# Shaping an Antibody Against a Spider Venom Protein

Our starting design is an antibody Fv, a pair of heavy and light variable domains, set against a venom protein from the spider Nephila pilipes. Every structure and binding outcome here comes from computation rather than experiment.

Target sequence: MESDYSDEERNSTEKEVSDVLLRISEFNVSKVSTAIDSATQYDECFSMSESLDNLISEICEINITNSDYLNKKALIMGLVLKCSKKLNKISFRDMQ

Starting design: VH: QVQLVQSGAEVKKPGASVKVSCKASGYIFLAYSINWMRQAPGQGLEWMGWIKPFLVTATYADKFQGRVTFTLDTSISTAYMELSRLRSDDTAVYYCARAKRNGRGWVLDYWGQGTLVTVSS VL: DVVMTQSPLSLPVTLGQPASISCRSSQSLVGSNGYNQLHWYLQKPGQSPQLLIYLASNRASGVPDRFSGSGSGTDFTLKISRVEAEDVGVYYCMQTLHTPPTFGQGTKLEIK

The predicted pose of the binder on its target:
Amino acid sequence: MESDYSDEERNSTEKEVSDVLLRISEFNVSKVSTAIDSATQYDECFSMSESLDNLISEICEINITNSDYLNKKALIMGLVLKCSKKLNKISFRDMQ
Amino acid sequence: QVQLVQSGAEVKKPGASVKVSCKASGYIFLAYSINWMRQAPGQGLEWMGWIKPFLVTATYADKFQGRVTFTLDTSISTAYMELSRLRSDDTAVYYCARAKRNGRGWVLDYWGQGTLVTVSS
Amino acid sequence: DVVMTQSPLSLPVTLGQPASISCRSSQSLVGSNGYNQLHWYLQKPGQSPQLLIYLASNRASGVPDRFSGSGSGTDFTLKISRVEAEDVGVYYCMQTLHTPPTFGQGTKLEIK
């Protein structure tokens, strides 16, 4: 148990962190932000919000303290908030 | 709307390989893991493994380790499962499904329609 | 691997009558977060599985309220209060706490 933990878990953790850092650097916040701004239907915006929440859940399985990761994670959380505000606007529009 | 559309049925001989595709739409492909299952005729469901598009890493069930490979083409939101050195007992319907995950756990919420792979001499 | 055992394996039911399916796991399915990582699927004839119940007791979107799930730890139950013709198929429980995730062997529900 201890030997498995020290060797295999450490190598997996380092590889997982490296893969996450590469993927997060490639995630295009501006492109997704534009897609949210362009959405006109509730279901369209909701699908993006649900996906972004799921992404955060997937990457939170790994405890990462790298500053570039934390900054990008904060931007992704900002997109979730942007979706929430957009959904509220669409809901008020459609209730009329 | 979320859809997973798989490639068509395949007939293979023992010793060959098969590659099944799973095209996703209606959500951000990078945001969800893709799981692969199979179901032999008249049998139950068996998990083969998953691939996490964001991490570009795959986990394989021990039974399939060394014979199965999961890959991705993120430009077309497609996952692939390749099974090599096919045997007659690999005859099954193969499914892809995405996993929804949050703080309470994870679950397979949407499944592809299935791909029948028949292995016969 | 965690073994999931369903009972019964075959379940003939009269239309309009209740049905109950048991699922037992060889290990506890309670996660450290307190939630039971047990899910139920229906595979209708000729179709892929569809999610019915997640986290032991929560109905998936679009699932009628005649379906309910209960249980905790190692013992779980799916109930259908009044069976309808569209409920025919094979029911599977699935655990997602332990790797590999595993399925029960299935319970085939048929109309008598």

Numbering runs sequentially along each chain, and antibody residues are marked heavy or light.

The heavy chain meets a mostly helical surface. In CDR-H1, heavy I28, A31 and Y32 lie along target S51, L52, N54 and L55. In CDR-H2, heavy F54 and L55 cover a largely hydrophobic patch formed by target V20, R23, I24, L55, I59 and I62. Salt bridges join heavy K52 to target E58 and, from CDR-H3, heavy K100 to target E50 and heavy R101 to target E58 and E61. This design is the current lead as we begin.

## Heavy Y27W + Y32A + F54W

Heavy Y27 grazes target S47 and S51, heavy Y32 rests on target S51 and N54, and heavy F54 occupies the hydrophobic patch. What consequence do these mutations have for binding?

Result: Predicted binding becomes far weaker, and the current lead stands. No reliable pose emerges. Alanine may leave a gap, or tryptophan may crowd the patch, but we cannot separate the effects.

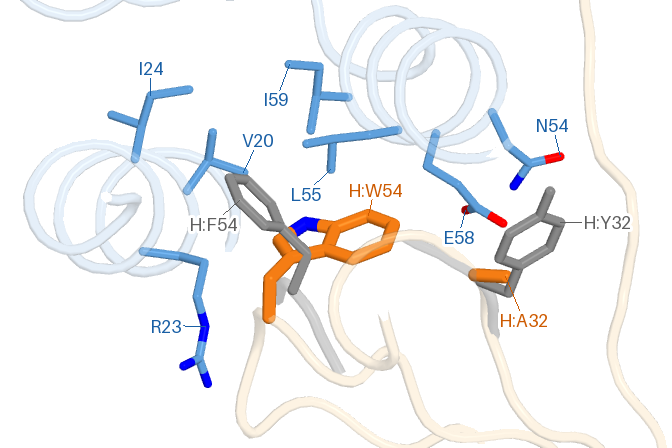
Heavy F54W + Y32A is overlaid on the earlier pose near target I24, N54 and L55, with old side chains gray, new ones orange and target residues blue. These views use one predicted model apiece and draw its polar contacts as dashes; some don't hold up in repeat predictions, and the text doesn't count them.

## Heavy L30I + V56G

Heavy L30 leans on target R23, which heavy V56 only brushes. Does this pair of mutations sacrifice binding strength?

Result: No, predicted strength is roughly preserved, though the variant is not adopted. Heavy I30 meets target F27 instead, heavy G56 still brushes target R23, and heavy R101 loses its packing against target S57. The gains and losses may cancel.

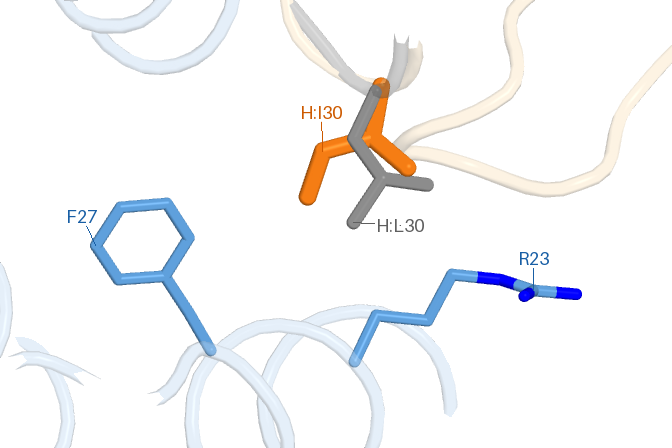
Heavy L30I appears beside target R23 and F27.

## Heavy Y27L + L55K + R101P

Heavy Y27 is peripheral, while heavy L55 covers target V20 and I62. Heavy R101 adds backbone hydrogen bonds with target N54 and S57 to its salt bridges. Would these mutations be worth keeping?

Result: No, predicted binding declines, and we discard them. The pose is uncertain. Plausibly, lysine suits the hydrophobic patch poorly, while proline removes a useful charge and constrains the loop.

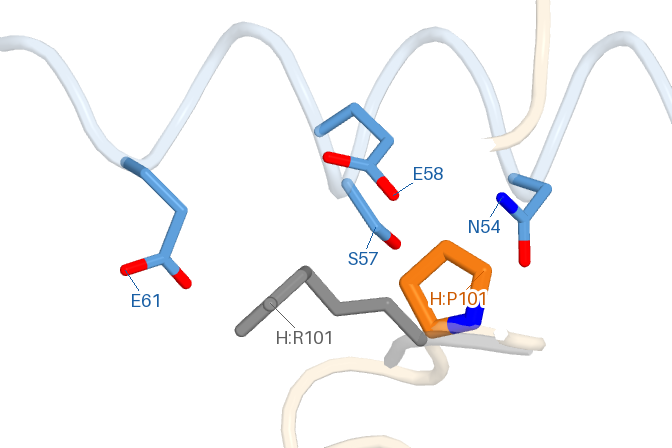
Heavy R101P is overlaid on the earlier pose beside target N54, S57, E58 and E61.

## Heavy I28T + R101Y

Heavy I28 nestles against target S51 and L52, and heavy R101 pairs with target E58 and E61. Does this variant hold the target more tightly?

Result: Seemingly not; its modelled grip loosens, so the current lead stays. Without a dependable pose, we can only infer that threonine offers too little hydrophobic surface, or that neutral tyrosine cannot replace the salt bridges.

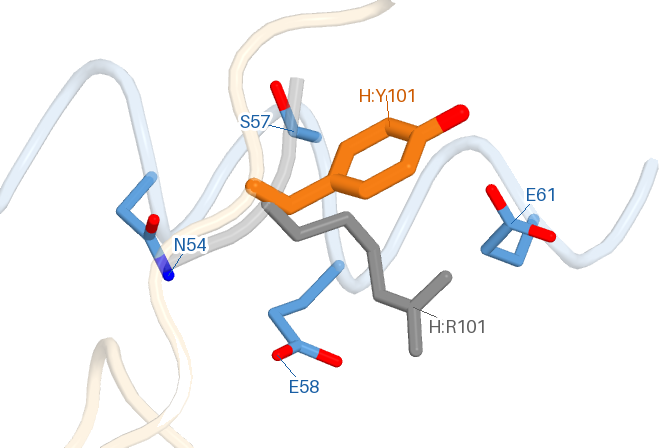
Heavy R101Y is placed on the earlier pose near target S57, E58 and E61.

## Heavy Y27P + I28V

Heavy Y27 skims target S47 and S51, while heavy I28 touches target L52 and makes a backbone hydrogen bond with target S51. What is the predicted effect on binding?

Result: Decline. The variant has no trustworthy pose and is dropped. Proline may distort CDR-H1, and the shorter valine may reach the helix less well.

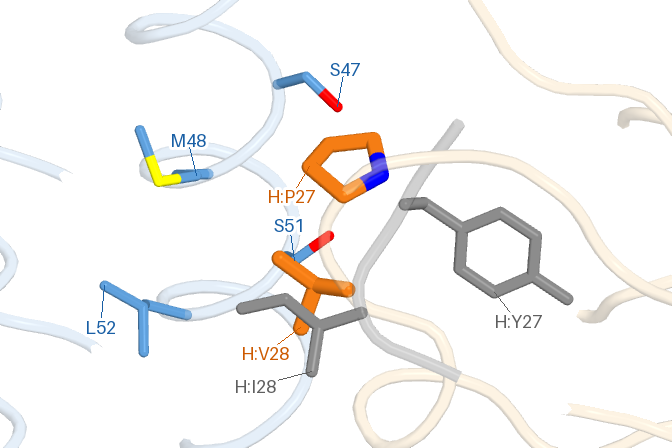
Heavy I28V + Y27P is superimposed on the earlier pose by target S47, S51 and L52.

## Heavy L55F + V56G

Heavy L55 sits on target V20 and I62, and heavy V56 just reaches target R23. What do these mutations do to binding?

Result: Predicted binding becomes stronger, and this variant is now the current lead. Heavy F55 keeps leucine's partners and adds target E58 and I59, while heavy G56 stays marginal. The larger ring probably fills the patch better, although it is never tested without the glycine.

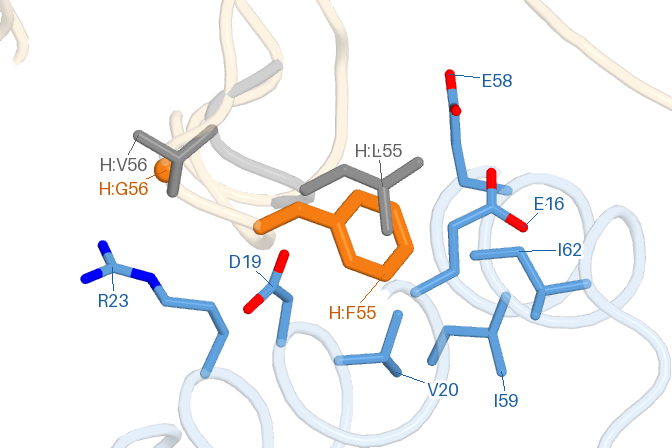
Heavy L55F + V56G is shown with target V20, R23, E58, I59 and I62.

## Heavy Y32F + W50Y + N102T

Heavy Y32 lies against target S51 and N54, heavy W50 has no lasting contact, and heavy N102 grazes target S57. Do these mutations cost binding strength?

Result: No, predicted strength improves, and all three join the current lead. Heavy F32 now also touches target E50, while heavy Y50 and T102 have no stable target partner. Target E50 gains a salt bridge with heavy R98 and packing from heavy K100, though the like-charged heavy D109 also draws near. Heavy R101 loses its backbone hydrogen bond with target S57.

Removing the hydroxyl at heavy position 32 may let target E50 settle among the positive charges, but the other mutations could contribute.

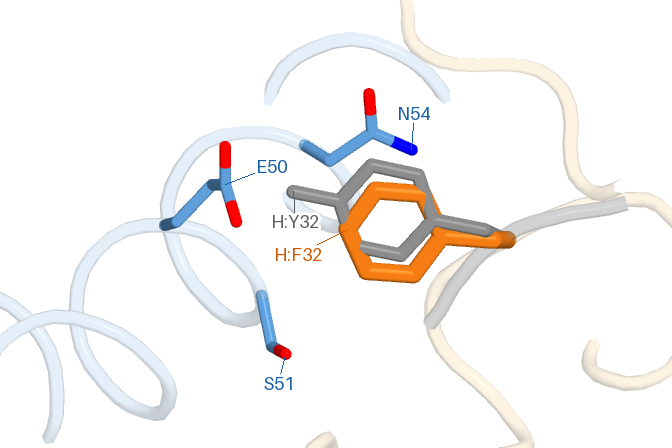
Heavy Y32F appears with target E50, S51 and N54.

## Heavy K52W + F55V

Heavy K52 pairs with target E58, and heavy F55 spans target V20, E58, I59 and I62. If adopted, would these mutations earn their place?

Result: No, predicted binding falls sharply, and they are set aside. No convincing pose is found. A lost salt bridge and an underfilled patch are both reasonable suspects.

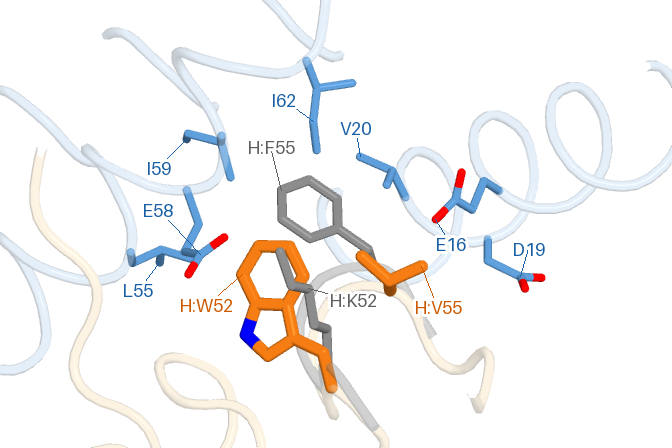
Heavy F55V + K52W is shown near target V20, E58, I59 and I62.

## Heavy A31T + F55L

Heavy A31 tucks against target S51 and L55, with a backbone hydrogen bond to target N54. Heavy F55, on the hydrophobic patch, returns to leucine. Does this variant cling more tightly?

Result: Seemingly not; its computed grip loosens greatly, and we keep the current lead. The pose is unresolved. Leucine presumably surrenders the ring's added contacts, and branched threonine may not fit where alanine does.

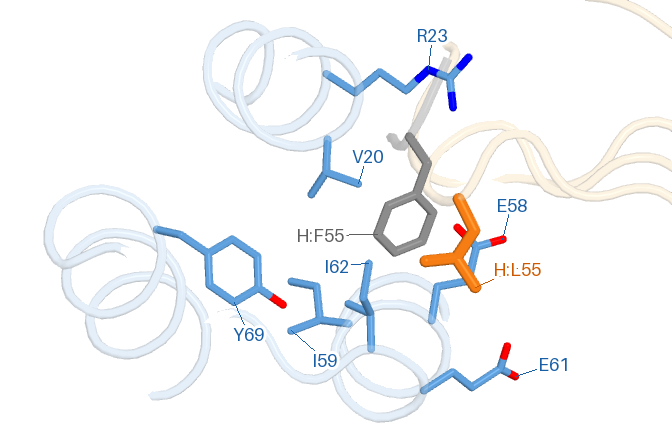
Heavy F55L appears among target V20, E58, I59 and I62.

## Heavy F32Y + G103R + W106P

Heavy F32 contacts target E50, S51 and N54. Heavy G103 has no regular partner, and heavy W106 brushes target M1 and E2. Which word describes the predicted change in binding?

Result: Decline, and a large one, so nothing carries forward. We have no reliable pose to inspect. Replacing glycine and introducing proline could reshape CDR-H3, while the restored hydroxyl could disturb target E50.

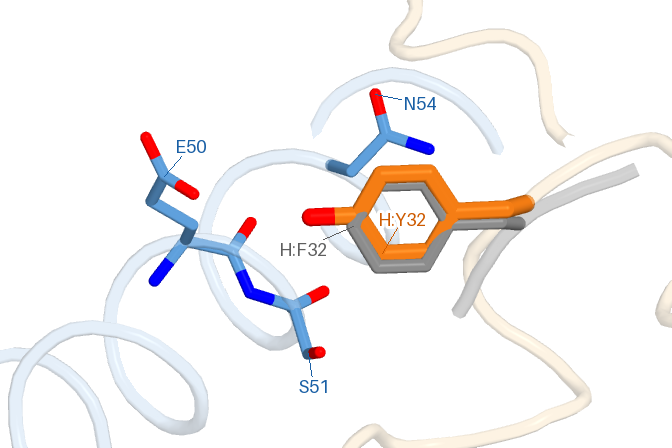
Heavy F32Y is shown beside target E50, S51 and N54.

## Heavy A31I + R101S

Heavy A31 sits close against target S51 and L55. Heavy R101 lies along target S57, E58 and E61, forming a salt bridge with the last. What follows for binding?

Result: It is predicted to become far weaker, leaving the current lead in place. Although the pose is uncertain, isoleucine may be too bulky, and serine lacks arginine's reach and charge.

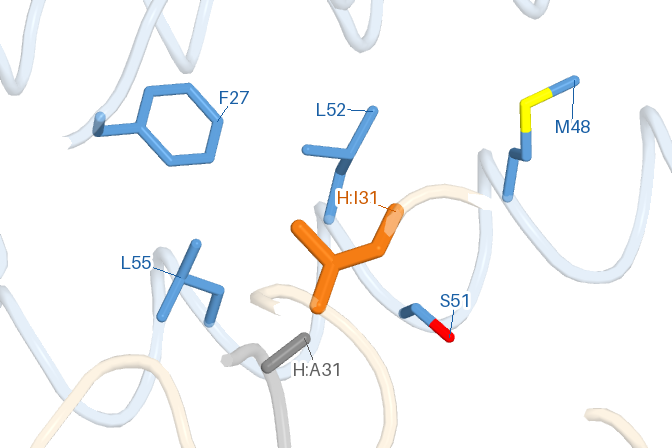
Heavy A31I appears near target F27, S51, L52 and L55.

## Heavy A31L + Light P101K

Heavy A31 fits against the target helix, whereas light P101, in CDR-L3, makes no sustained contact. Does this variant give up binding strength?

Result: Yes, much of the predicted strength is lost, and the variant, which lacks a credible pose, is dropped. Threonine, isoleucine and leucine at heavy position 31 all accompany large losses. That suggests a tight space, though each comes with another mutation.

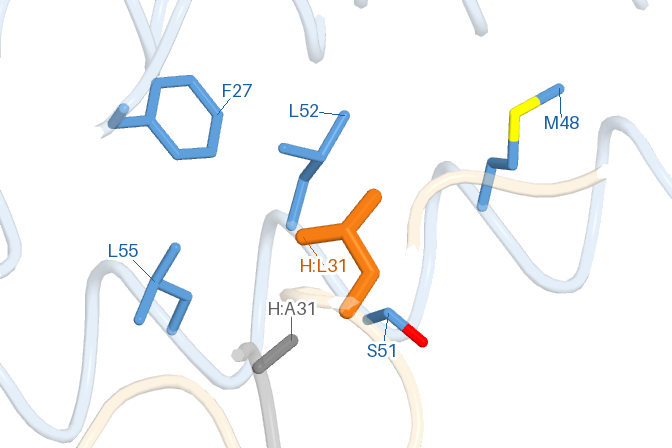
Heavy A31L is shown with target F27, S51, L52 and L55.

## Heavy R101Y + Light P101F

Heavy R101 engages target N54, S57, E58 and E61, while light P101 has no consistent partner. Would two aromatic replacements be worth keeping?

Result: No, predicted binding declines steeply, and the current lead holds. The pose shifts: light F101 meets target Y5, but heavy Y101 has no stable contact. The new aromatic contact apparently cannot make up for the arginine's lost interactions.

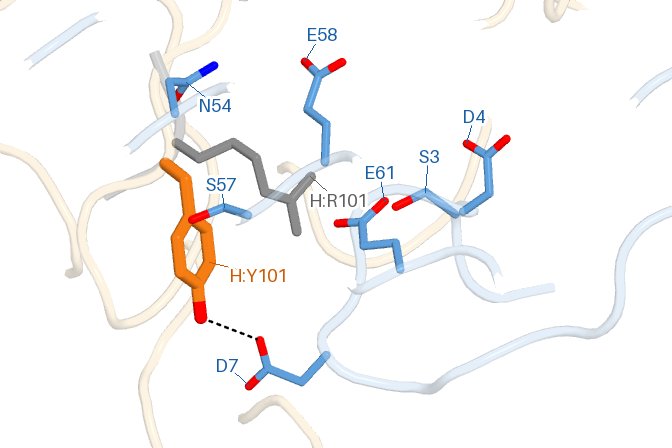
Heavy R101Y is drawn with target S3, D4, D7, E58 and E61.

## Heavy F32Y + W106T

Heavy F32 rests on target E50, S51 and N54, and heavy W106 skims target M1 and E2. Does this variant take a firmer hold?

Result: Seemingly not; its modelled hold loosens, and we leave it behind. Heavy Y32 retains target S51 and N54 and hydrogen bonds to the backbone of target E50, while heavy T106 makes no lasting contact. Target E50 loses its salt bridge with heavy R98, its packing with heavy K100 and its closeness to heavy D109.

This reverses the changes seen when phenylalanine arrives, suggesting that the hydroxyl costs more than its hydrogen bond returns. The threonine may also matter.

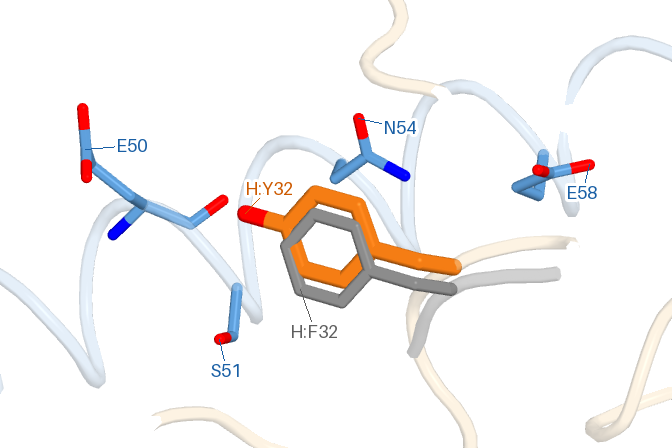
Heavy F32Y appears alongside target E50, S51, N54 and E58.

## Heavy R104Y + W106Y

Heavy R104 has no persistent target contact, and heavy W106 only grazes target M1 and E2. What is the predicted consequence for binding?

Result: Improvement. Both mutations enter the current lead. Neither tyrosine touches the target consistently, so their contacts do not explain the gain.

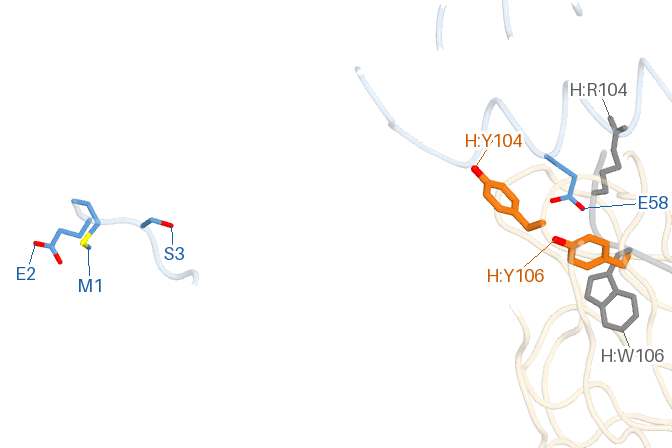
Heavy W106Y + R104Y is shown with target M1, E2, S3 and E58.

## Heavy R101Y + Y106T

Heavy R101 now hydrogen bonds with target N54 and S57 and forms salt bridges with target E58 and E61. Heavy Y106 has no firm partner. How do these mutations affect binding?

Result: Predicted binding becomes far weaker, and the current lead remains. There is no dependable pose, but losing the positive charge beside the glutamates is a likely cause. Every variant replacing heavy R101 fares worse, although none changes it alone.

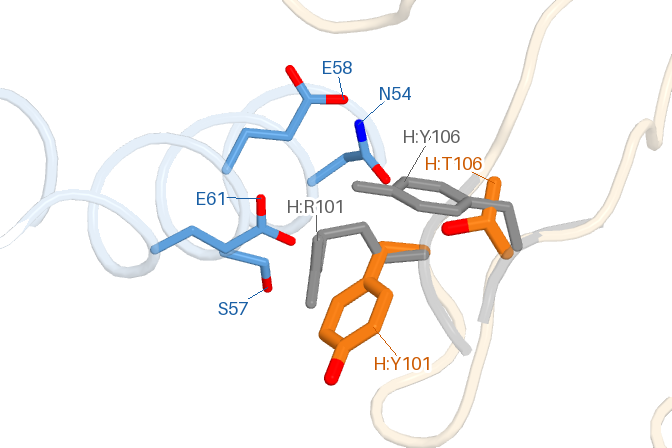
Heavy R101Y + Y106T appears with target N54, S57, E58 and E61.

## The Overall Best Design

The best design carries heavy Y32F + W50Y + L55F + V56G + N102T + R104Y + W106Y. It is predicted to bind far better than the start, with moderate confidence in its modelled interface.

Final design: VH: QVQLVQSGAEVKKPGASVKVSCKASGYIFLAFSINWMRQAPGQGLEWMGYIKPFFGTATYADKFQGRVTFTLDTSISTAYMELSRLRSDDTAVYYCARAKRTGYGYVLDYWGQGTLVTVSS VL: DVVMTQSPLSLPVTLGQPASISCRSSQSLVGSNGYNQLHWYLQKPGQSPQLLIYLASNRASGVPDRFSGSGSGTDFTLKISRVEAEDVGVYYCMQTLHTPPTFGQGTKLEIK

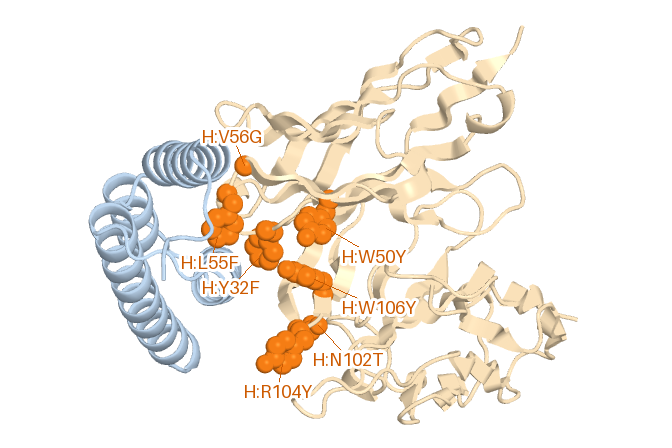
The final complex shows the target in pale blue, the binder in pale orange and the mutated side chains as orange spheres.

## What Does This Target Want?

The predictions favor aromatic cover for the hydrophobic patch, with heavy F54 against target I24, F27, L55, I59 and I76, and heavy F55 against target V20, E58, I59 and I62. Along CDR-H1, they favor hydrophobic isoleucine at heavy 28, small alanine at heavy 31 and phenylalanine over tyrosine at heavy 32.

They also favor positive charges facing the glutamates: heavy R98 and K100 at target E50, heavy K52 at target E58, and heavy R101 at target E58 and E61. The tyrosines at heavy 104 and 106 are favored as a pair, for reasons that remain unclear.

Because the mutations come in groups, the cautions are inferences. The predictions argue against enlarging heavy A31 or F54, shrinking heavy I28, F32 or F55, putting charge into the hydrophobic patch, adding proline to the heavy contact loops, and removing the charge of heavy K52 or R101.